A glutamate lies on a strand of the small ribosomal subunit protein bS6 from Campylobacterales, placing a negative charge beside a patch of hydrophobic side chains. This protein is our target, and a helical minibinder of 72 residues is modelled against that patch.

Target sequence: MRHYEQIFVLKPTLSQEEIENRVEQIRSNIANNGGNVLAYQEMGFRKLAYKVQNHKRGYYGVFYFTIEPSAIFELERLLRISEDVIKFLTVKYITKKDIKSFQNMVNKANGKEVSDEHKEVSVSTDTAEETVSQHENSENQ

Starting binder: GREELEAIIERARRYVPAEDVRSIRRGAYAVLRGEMSVRMLGFMVAQETKLPPAELDELIRILRRLKREQDQ

Backbone model:
């Protein structure tokens, strides 16, 4: 089990009900692949500097979860084949410092007060693994 | 330090509107406060602004270094 942050962008043409259904579908896909969703952060509609599929805006959401690393390929495949998902990025957290930072973000997304001995949280990793997405144009490393 | 971060943020004025510079600054300081990951900021700036890739890479490099220094 590893800690993951997954950002996704949905088409702006979706109704509120359709957005909720797609978010719940993504949540269910994580659970069905043996994952545990720790938090969800709605970020709402935001502008896109470049038109993606002729869209100038996108609906952003972020899931924080744990899952076996071997399941990430399937989660990303499901996002890639979803016609409503414009872009996504998966971020893996490995070190104790990264996981502490991750937990702070989870707590903030859930509305909890962050109880942290150090206010300065680092997202510095020696071995950051970024899962490649065919829907991403700039995050392939 | 922080001087290097402010310099790269100010340099963004050459490439993007003032509102985008303000968003980049807010995001950068949110990263330093631990409220946003560096990778999330990079993803959002790449999608939401026309900041050149080289400038974004430099911003990310500076932020990663500052985060490490905070962790001393």
């Amino acid at each position: 089990m590893r800690h993951y942050e997954q950002i996704f962008v949905l088409k702006p043409t979706l109704s509120q009900e359709e957005i909720e259904n797609r978010v719940e579908q993504i949540r269910s896909n994580i659970a069905n692949n043996g994952g545990n969703v720790l938090a969800y952060q709605e970020m709402g509609f935001r502008k896109l500097a470049y038109k993606v599929q002729n869209h100038k805006r996108g609906y952003y959401g972020v899931f924080y979860f744990t899952i076996e690393p071997s399941a990430i390929f399937e989660l990303e495949r499901l996002l890639r084949i979803s016609e409503d998902v414009i872009k996504f990025l998966t971020v893996k957290y490995i070190t104790k410092k990264d996981i502490k930072s991750f937990q702070n973000m989870v707590n903030k997304a859930n509305g909890k007060e962050v109880s942290d001995e150090h206010k300065e949280v680092s997202v510095s990793t020696d071995t950051a693994e970024e899962t490649v997405s065919q829907h991403e144009n700039s995050e392939n490393q | 330090g922080r001087e290097e971060l402010e310099a790269i943020i100010e340099r963004a004025r050459r490439y993007v509107p003032a509102e985008d510079v303000r968003s980049i600054r807010r995001g950068a300081y949110a990263v330093l406060r631990g409220e946003m990951s560096v990778r999330m900021l990079g993803f959002m700036v790449a999608q939401e602004t026309k900041l050149p890739p080289a400038e974004l890479d430099e911003l990310i490099r500076i932020l990663r270094r500052l985060k490490r220094e905070q962790d001393q």

The structures, and the verdicts on whether a mutation strengthens, weakens or preserves binding, are computed rather than measured.

At the outset, the binder's third helix sets Met40 against that glutamate, target Glu5, and Phe43 on the hydrophobic patch, while binder Glu48 pairs with target Arg46. Each round mutates the working design, the best binder so far, and only improvements carry forward.

In round 1, Ala46Phe with Arg68Thr leaves the binder weaker in prediction. Ala46, on helix 3, only grazes target Tyr50, and Arg68, on helix 4, has no lasting partner. The new ring may be awkward to accommodate, but the variant cannot be placed reliably, so the cause stays open.

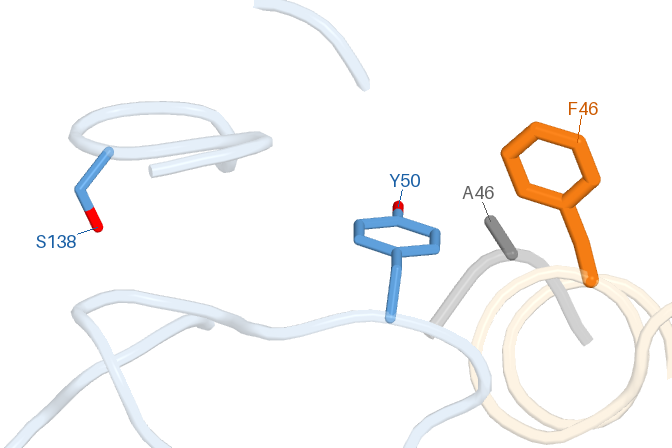
Ala46Phe near target Tyr50, with the old side chain gray, the new one orange and target residues blue. The close-ups each come from a single predicted structure, whose polar contacts are dashed; some don't hold up in repeat predictions, and the text doesn't count them.

Round 2's Glu35Asp and Glu48Asp variant is predicted to be much weaker than the working design. The original glutamates form salt bridges, loop residue 35 with target Lys108 and residue 48 with target Arg46. Aspartate keeps the charge but is one carbon shorter, so reach may matter, though there is no dependable model to confirm it.

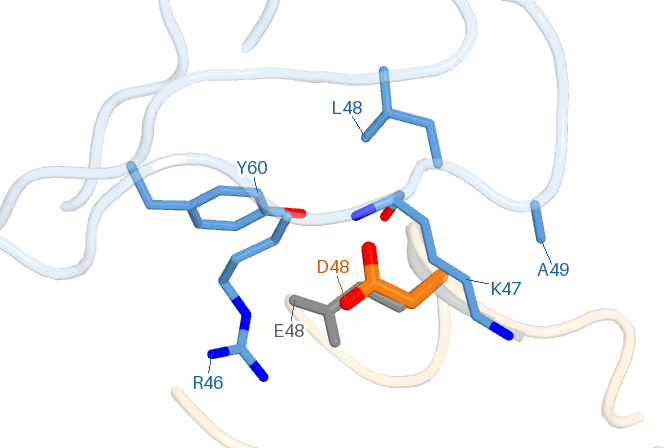
Glu48Asp laid onto the earlier pose, near target Arg46 and Tyr60.

For Ser37Leu with Asp71Asn in round 3, the computed change in binding is a large decrease. Loop residue Ser37 hydrogen-bonds to target Glu5, and Asp71 on helix 4 pairs with target Lys97. Added bulk at one site or lost charge at the other could be responsible, but the variant's position is uncertain.

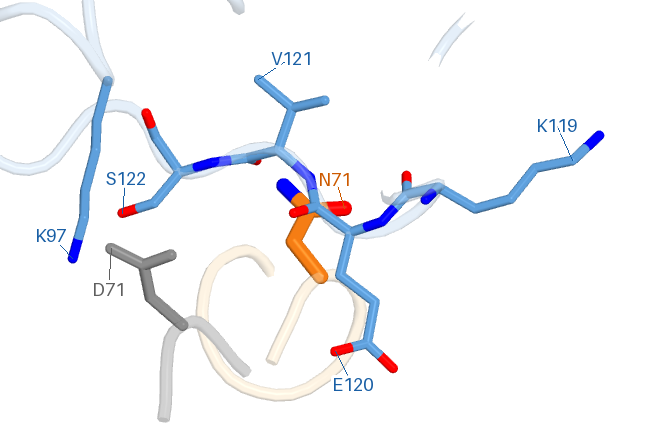
Asp71Asn laid onto the earlier pose, near target Lys97.

Round 4 sets Phe43Tyr with Ala46Gly against the working design: the variant is expected to bind more weakly. Phe43 rests against target Ile7, Val9, Tyr60, Lys87, Phe88 and Leu89, whereas tyrosine keeps only Ile7 and Leu89 as the binder shifts. Its hydroxyl probably suits this greasy patch poorly, and glycine may also loosen the helix.

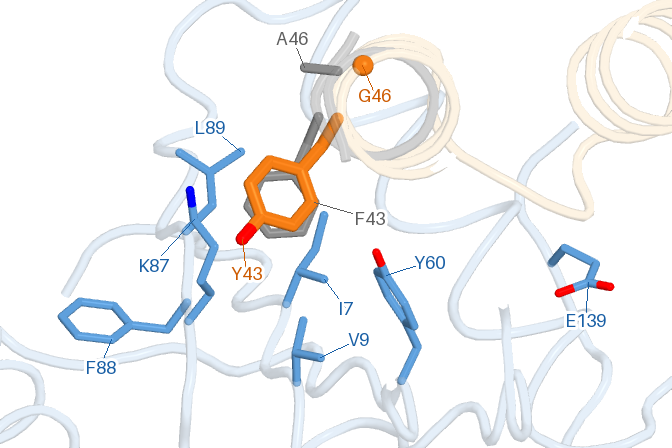
Phe43Tyr and Ala46Gly, with target Ile7, Val9 and Leu89.

In round 5, Met40Arg with Lys67Arg makes the binder much stronger in prediction. In an adjusted pose, Arg40 preserves methionine's packing against target Glu5, Ile7 and Val62, and adds a salt bridge to Glu5 and hydrogen bonds to target Gln41 and Tyr64. Its hydrocarbon stem and charged tip seem to match this mixed surface. On helix 4, Arg67 hydrogen-bonds to target Ser101, where lysine had no stable contact. Either mutation may contribute, and both carry forward.

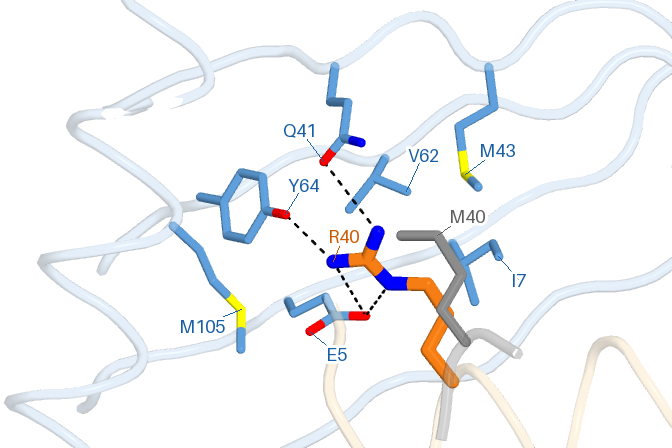
Met40Arg among target Glu5, Ile7, Gln41, Val62 and Tyr64.

Round 6's Glu48Asp and Lys50Met variant is modelled as much weaker than the working design. Asp48 retains the salt bridge to target Arg46 and a hydrogen bond to target Tyr60, but no longer packs against either. In the following loop, Met50 keeps lysine's contact with target Ala49 and loses Tyr50. The binder also shifts. Preserving polar links may not be enough when the surrounding packing goes.

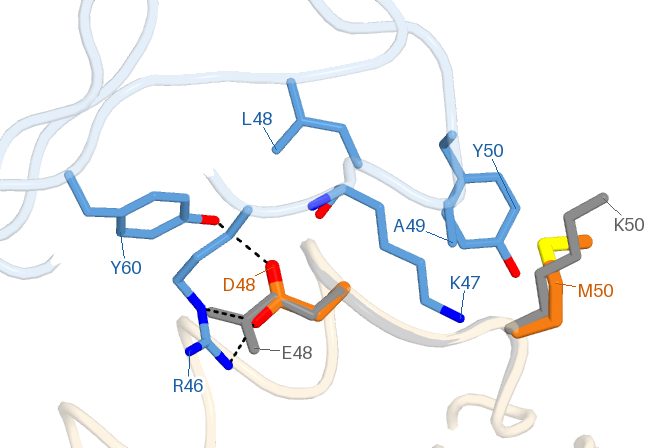
Glu48Asp and Lys50Met near target Arg46, Tyr50 and Tyr60, with the old binder laid onto the new pose.

For Glu19Arg with Arg40Gly in round 7, predicted binding falls sharply. Glycine strips away Arg40's packing and polar bonds, merely brushing target Ile7 and Leu89. On helix 2, position 19 and its neighbor Asp20 both lose salt bridges to target Lys47 as the binder moves. Either region could account for the drop.

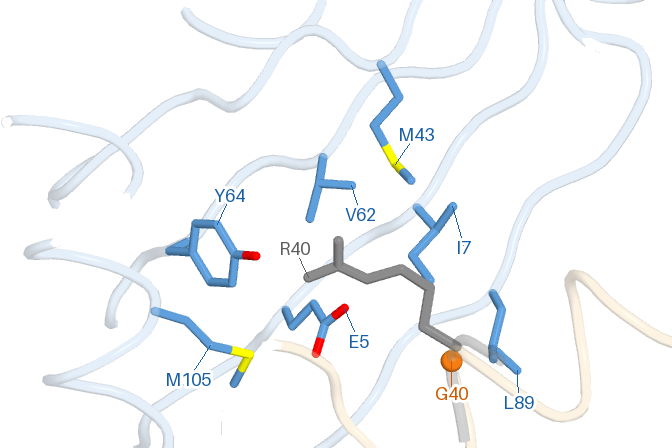
Arg40Gly facing target Glu5, Ile7 and Leu89.

Round 8 compares Glu19Asn plus Phe43Tyr with the working design: the variant is expected to bind far more weakly. Asn19 gives up the bridge to target Lys47, Tyr43 loses target Val9 and Phe88, and binder Glu48 parts from target Tyr60. Tyrosine again accompanies a shifted pose and thinner packing, suggesting a poor fit, although it has not been tested alone.

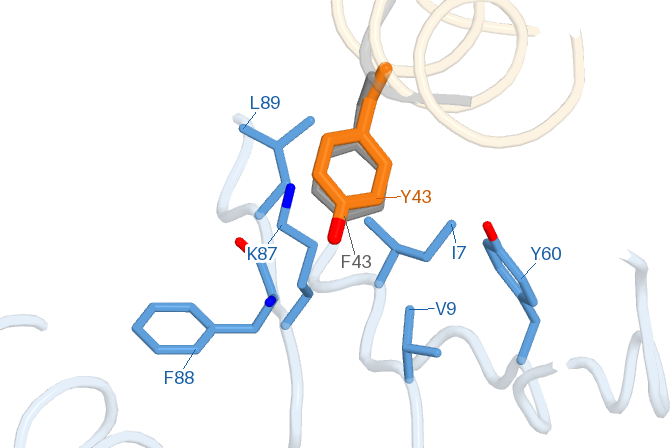
Phe43Tyr beside target Ile7, Val9, Phe88 and Leu89.

In round 9, Ser37Ala with Arg40Glu leaves a much weaker predicted binder. Both original side chains bond to target Glu5, and no trustworthy pose emerges for the variant. Repulsion is a plausible cause, since Glu40 would bring one negative charge up to another.

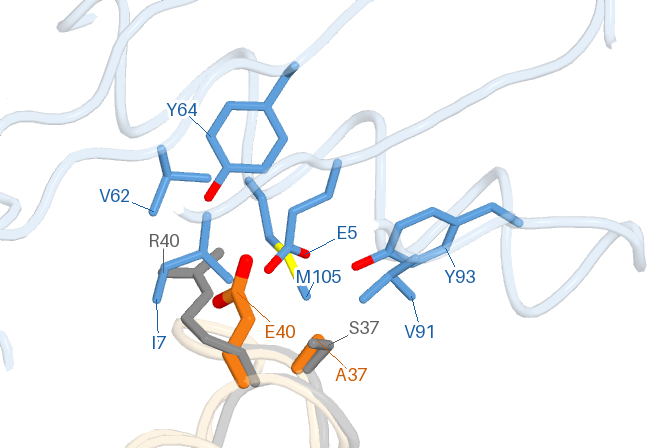
Arg40Glu and Ser37Ala laid onto the earlier pose, near target Glu5, Tyr64 and Tyr93.

Round 10's Arg2Glu and Gln47Leu variant is predicted to be stronger than the working design. Position 47, on helix 3, keeps its backbone hydrogen bond with target Ala49, and leucine adds packing against target Lys87 as the pose adjusts. Lysine's long stem can serve as a hydrophobic surface, which may explain the gain. Position 2, on helix 1, makes no lasting contact either way, though an indirect effect is possible. Both mutations are kept.

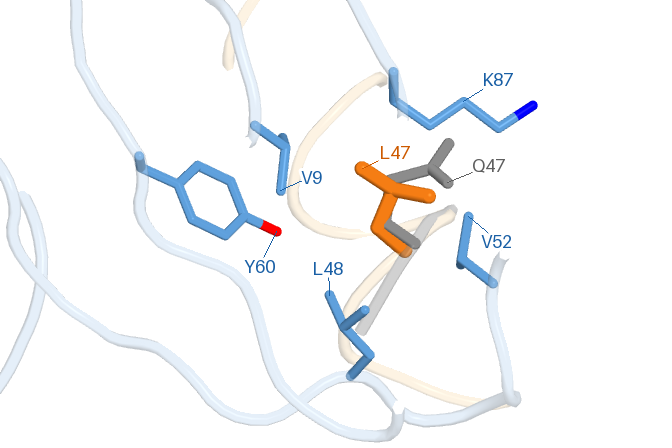
Gln47Leu near target Leu48, Val52 and Lys87.

For Arg40Gln with Arg68Gln in round 11, the computed change in binding is a large decrease. Gln40 only skims the target residues that arginine holds, including Glu5, Ile7, Val62 and Tyr64, while position 68 remains unengaged. A shorter, neutral side chain apparently cannot replace Arg40, even when it is polar.

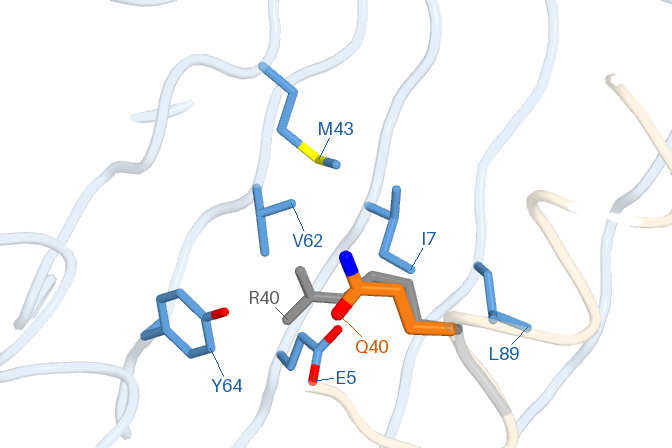
Arg40Gln near target Glu5 and Tyr64, with the old binder laid onto the new pose.

Round 12 sets Ser37Ala with Arg39Glu against the working design: the variant is predicted to bind more tightly. By now Ser37 is only loosely in touch with target Glu5, so its hydroxyl may be expendable, and alanine settles against target Tyr93. On helix 3, Glu39 keeps arginine's contact with target Val91 but loses Leu89. These modest changes do not fully explain the gain. Both mutations join the working design.

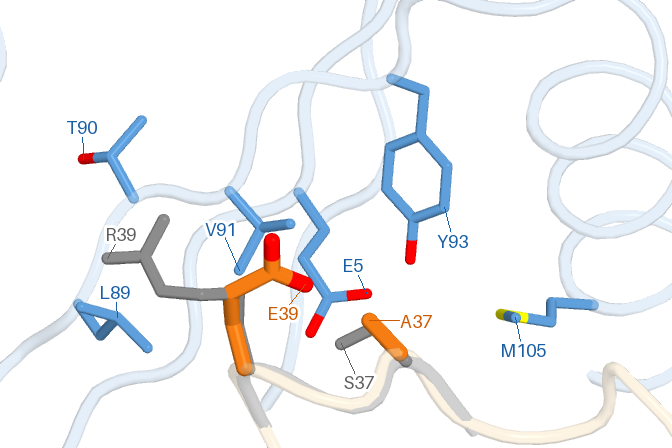
Arg39Glu and Ser37Ala beside target Leu89, Val91 and Tyr93.

In round 13, Arg40Leu with Lys50Trp leaves the binder weaker in the model. Leu40 holds only target Ile7, and Trp50 trades target Tyr50 for Lys51 while keeping Ala49. Binder Ala37 and Met44 also lose some packing. Leucine seems to satisfy just the hydrophobic part of arginine's site.

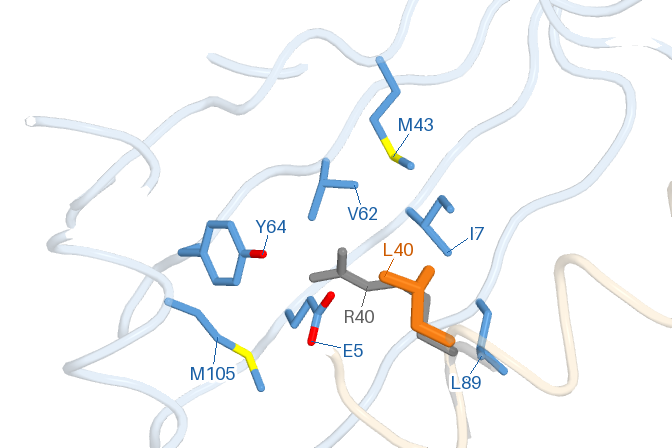
Arg40Leu facing target Glu5, Ile7 and Val62.

Round 14's Met36Leu and Leu47Trp variant is a weaker predicted binder than the working design. Loop position 36 grazes target Met105 either way. Trp47 keeps leucine's contacts and adds target Val52, but binder Ala37 comes off target Tyr93. The large ring may disturb the fit elsewhere, though the contacts give no clear answer.

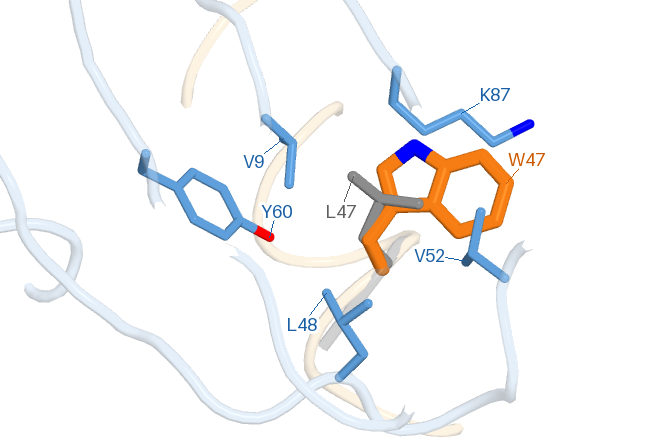
Leu47Trp near target Val52 and Lys87.

For Ala37Ser with Glu48Ser in round 15, computed binding decreases. Ser37 exchanges packing against target Tyr93 for a hydrogen bond to Glu5. Ser48 loses all of glutamate's links to target Arg46 and Tyr60, and only brushes target Lys47 and Ala49. That loss probably outweighs the recovered bond.

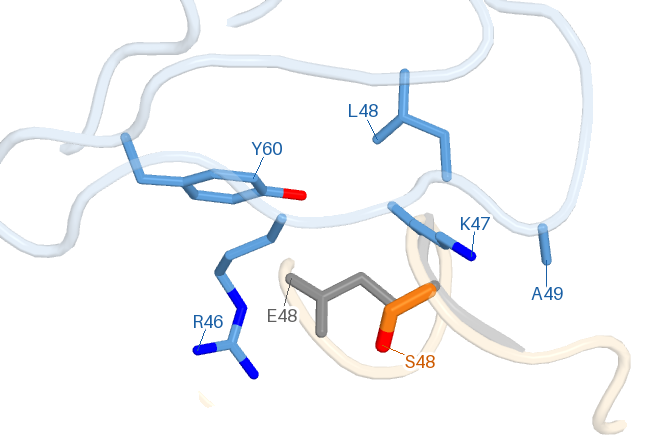
Glu48Ser near target Arg46, Lys47, Ala49 and Tyr60.

Round 16 compares Ala46Arg plus Lys50Leu with the working design: the two are predicted to bind about equally. The new arginine finds no steady partner where alanine grazed target Tyr50, and Leu50 keeps target Ala49 while releasing Tyr50. These positions appear to allow some variation, but without a gain neither mutation is kept.

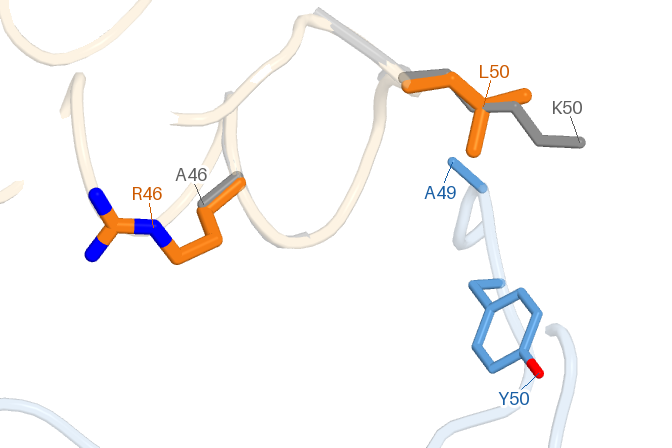
Lys50Leu and Ala46Arg beside target Ala49 and Tyr50.

In round 17, Glu19Lys with Leu47Ile leaves a comparable predicted binder. Glu19 no longer has a stable partner at this stage, and lysine gains none. Ile47 preserves the backbone bond to target Ala49 and leans on target Leu48 and Tyr60 instead of Lys87, perhaps offsetting packing lost by binder Lys50 and Asp71. The working design stands.

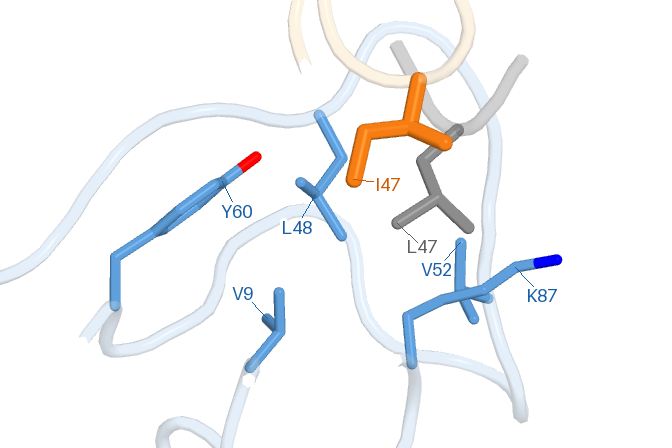
Leu47Ile among target Leu48, Tyr60 and Lys87.

Round 18's Ala37Leu and Arg67Gln variant is modelled as weaker than the working design. In a shifted pose, Leu37 reaches target Val91 as well as Tyr93. Gln67, however, loses arginine's salt bridge to target Asp98, hydrogen bond to Ser101 and contacts with Lys97. The extra packing seems too little to replace that grip on the target's helix.

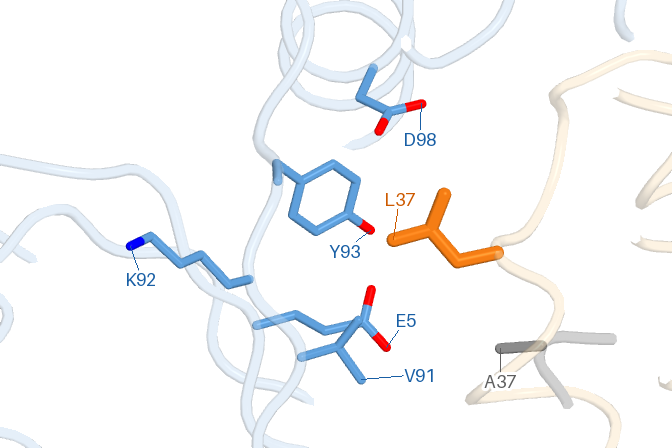
Ala37Leu near target Val91 and Tyr93.

For Glu48Val with Asp71Gly in round 19, predicted binding declines. Val48 rests against target Lys47 instead of Arg46 and Tyr60. Gly71 cannot pair with target Lys97, which also loses its hydrogen bond from binder Gln70. A new contact between binder Leu47 and target Leu48 apparently does not make up for the missing salt bridges.

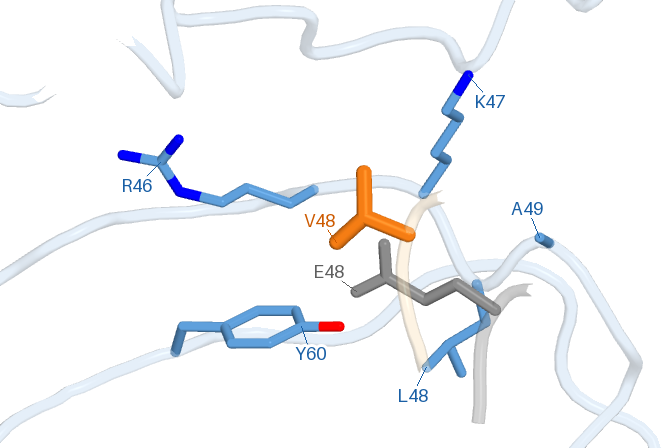
Glu48Val near target Arg46, Lys47 and Tyr60.

The best design overall is the one from round 12, carrying Arg2Glu, Ser37Ala, Arg39Glu, Met40Arg, Gln47Leu and Lys67Arg. It is predicted to bind far better than the start, with a confidently modelled interface.

Final binder: GEEELEAIIERARRYVPAEDVRSIRRGAYAVLRGEMAVERLGFMVALETKLPPAELDELIRILRRLRREQDQ

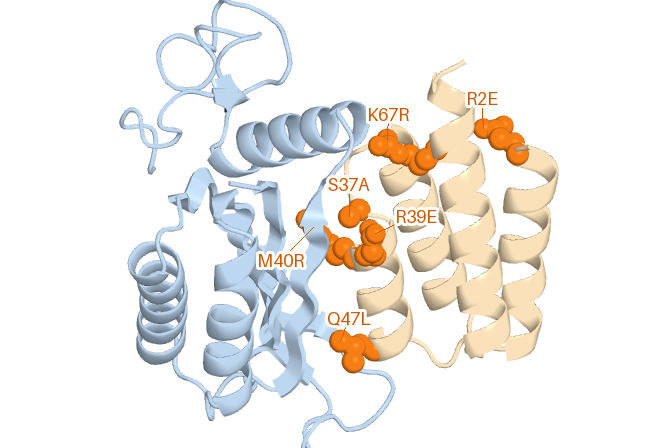
The final complex, with the target pale blue, the binder pale orange and side chains that differ from the start as orange spheres.

Against this target, the predictions favor an interface carried by binder helix 3. They favor arginine at 40, lying across target Ile7 and Val62 to reach Glu5 and Tyr64, phenylalanine at 43 on the hydrophobic patch, and glutamate at 48, long enough both to pack and to bond with target Arg46 and Tyr60. Binder Met44 packs among them, though it was never varied. Leucine or isoleucine suits position 47, whose backbone bonds to target Ala49. Around this core, the favored binder has a small Ala37 against target Tyr93, while its Arg67 and Asp71 meet opposite charges on target Asp98 and Lys97.

Because the mutations came in pairs, individual preferences remain inferences. With that caution, the predictions argue against replacing binder Arg40 with a neutral or acidic residue, adding a hydroxyl to Phe43, shortening Glu48, putting leucine at 37 or tryptophan at 47, and removing the charges at 67 and 71.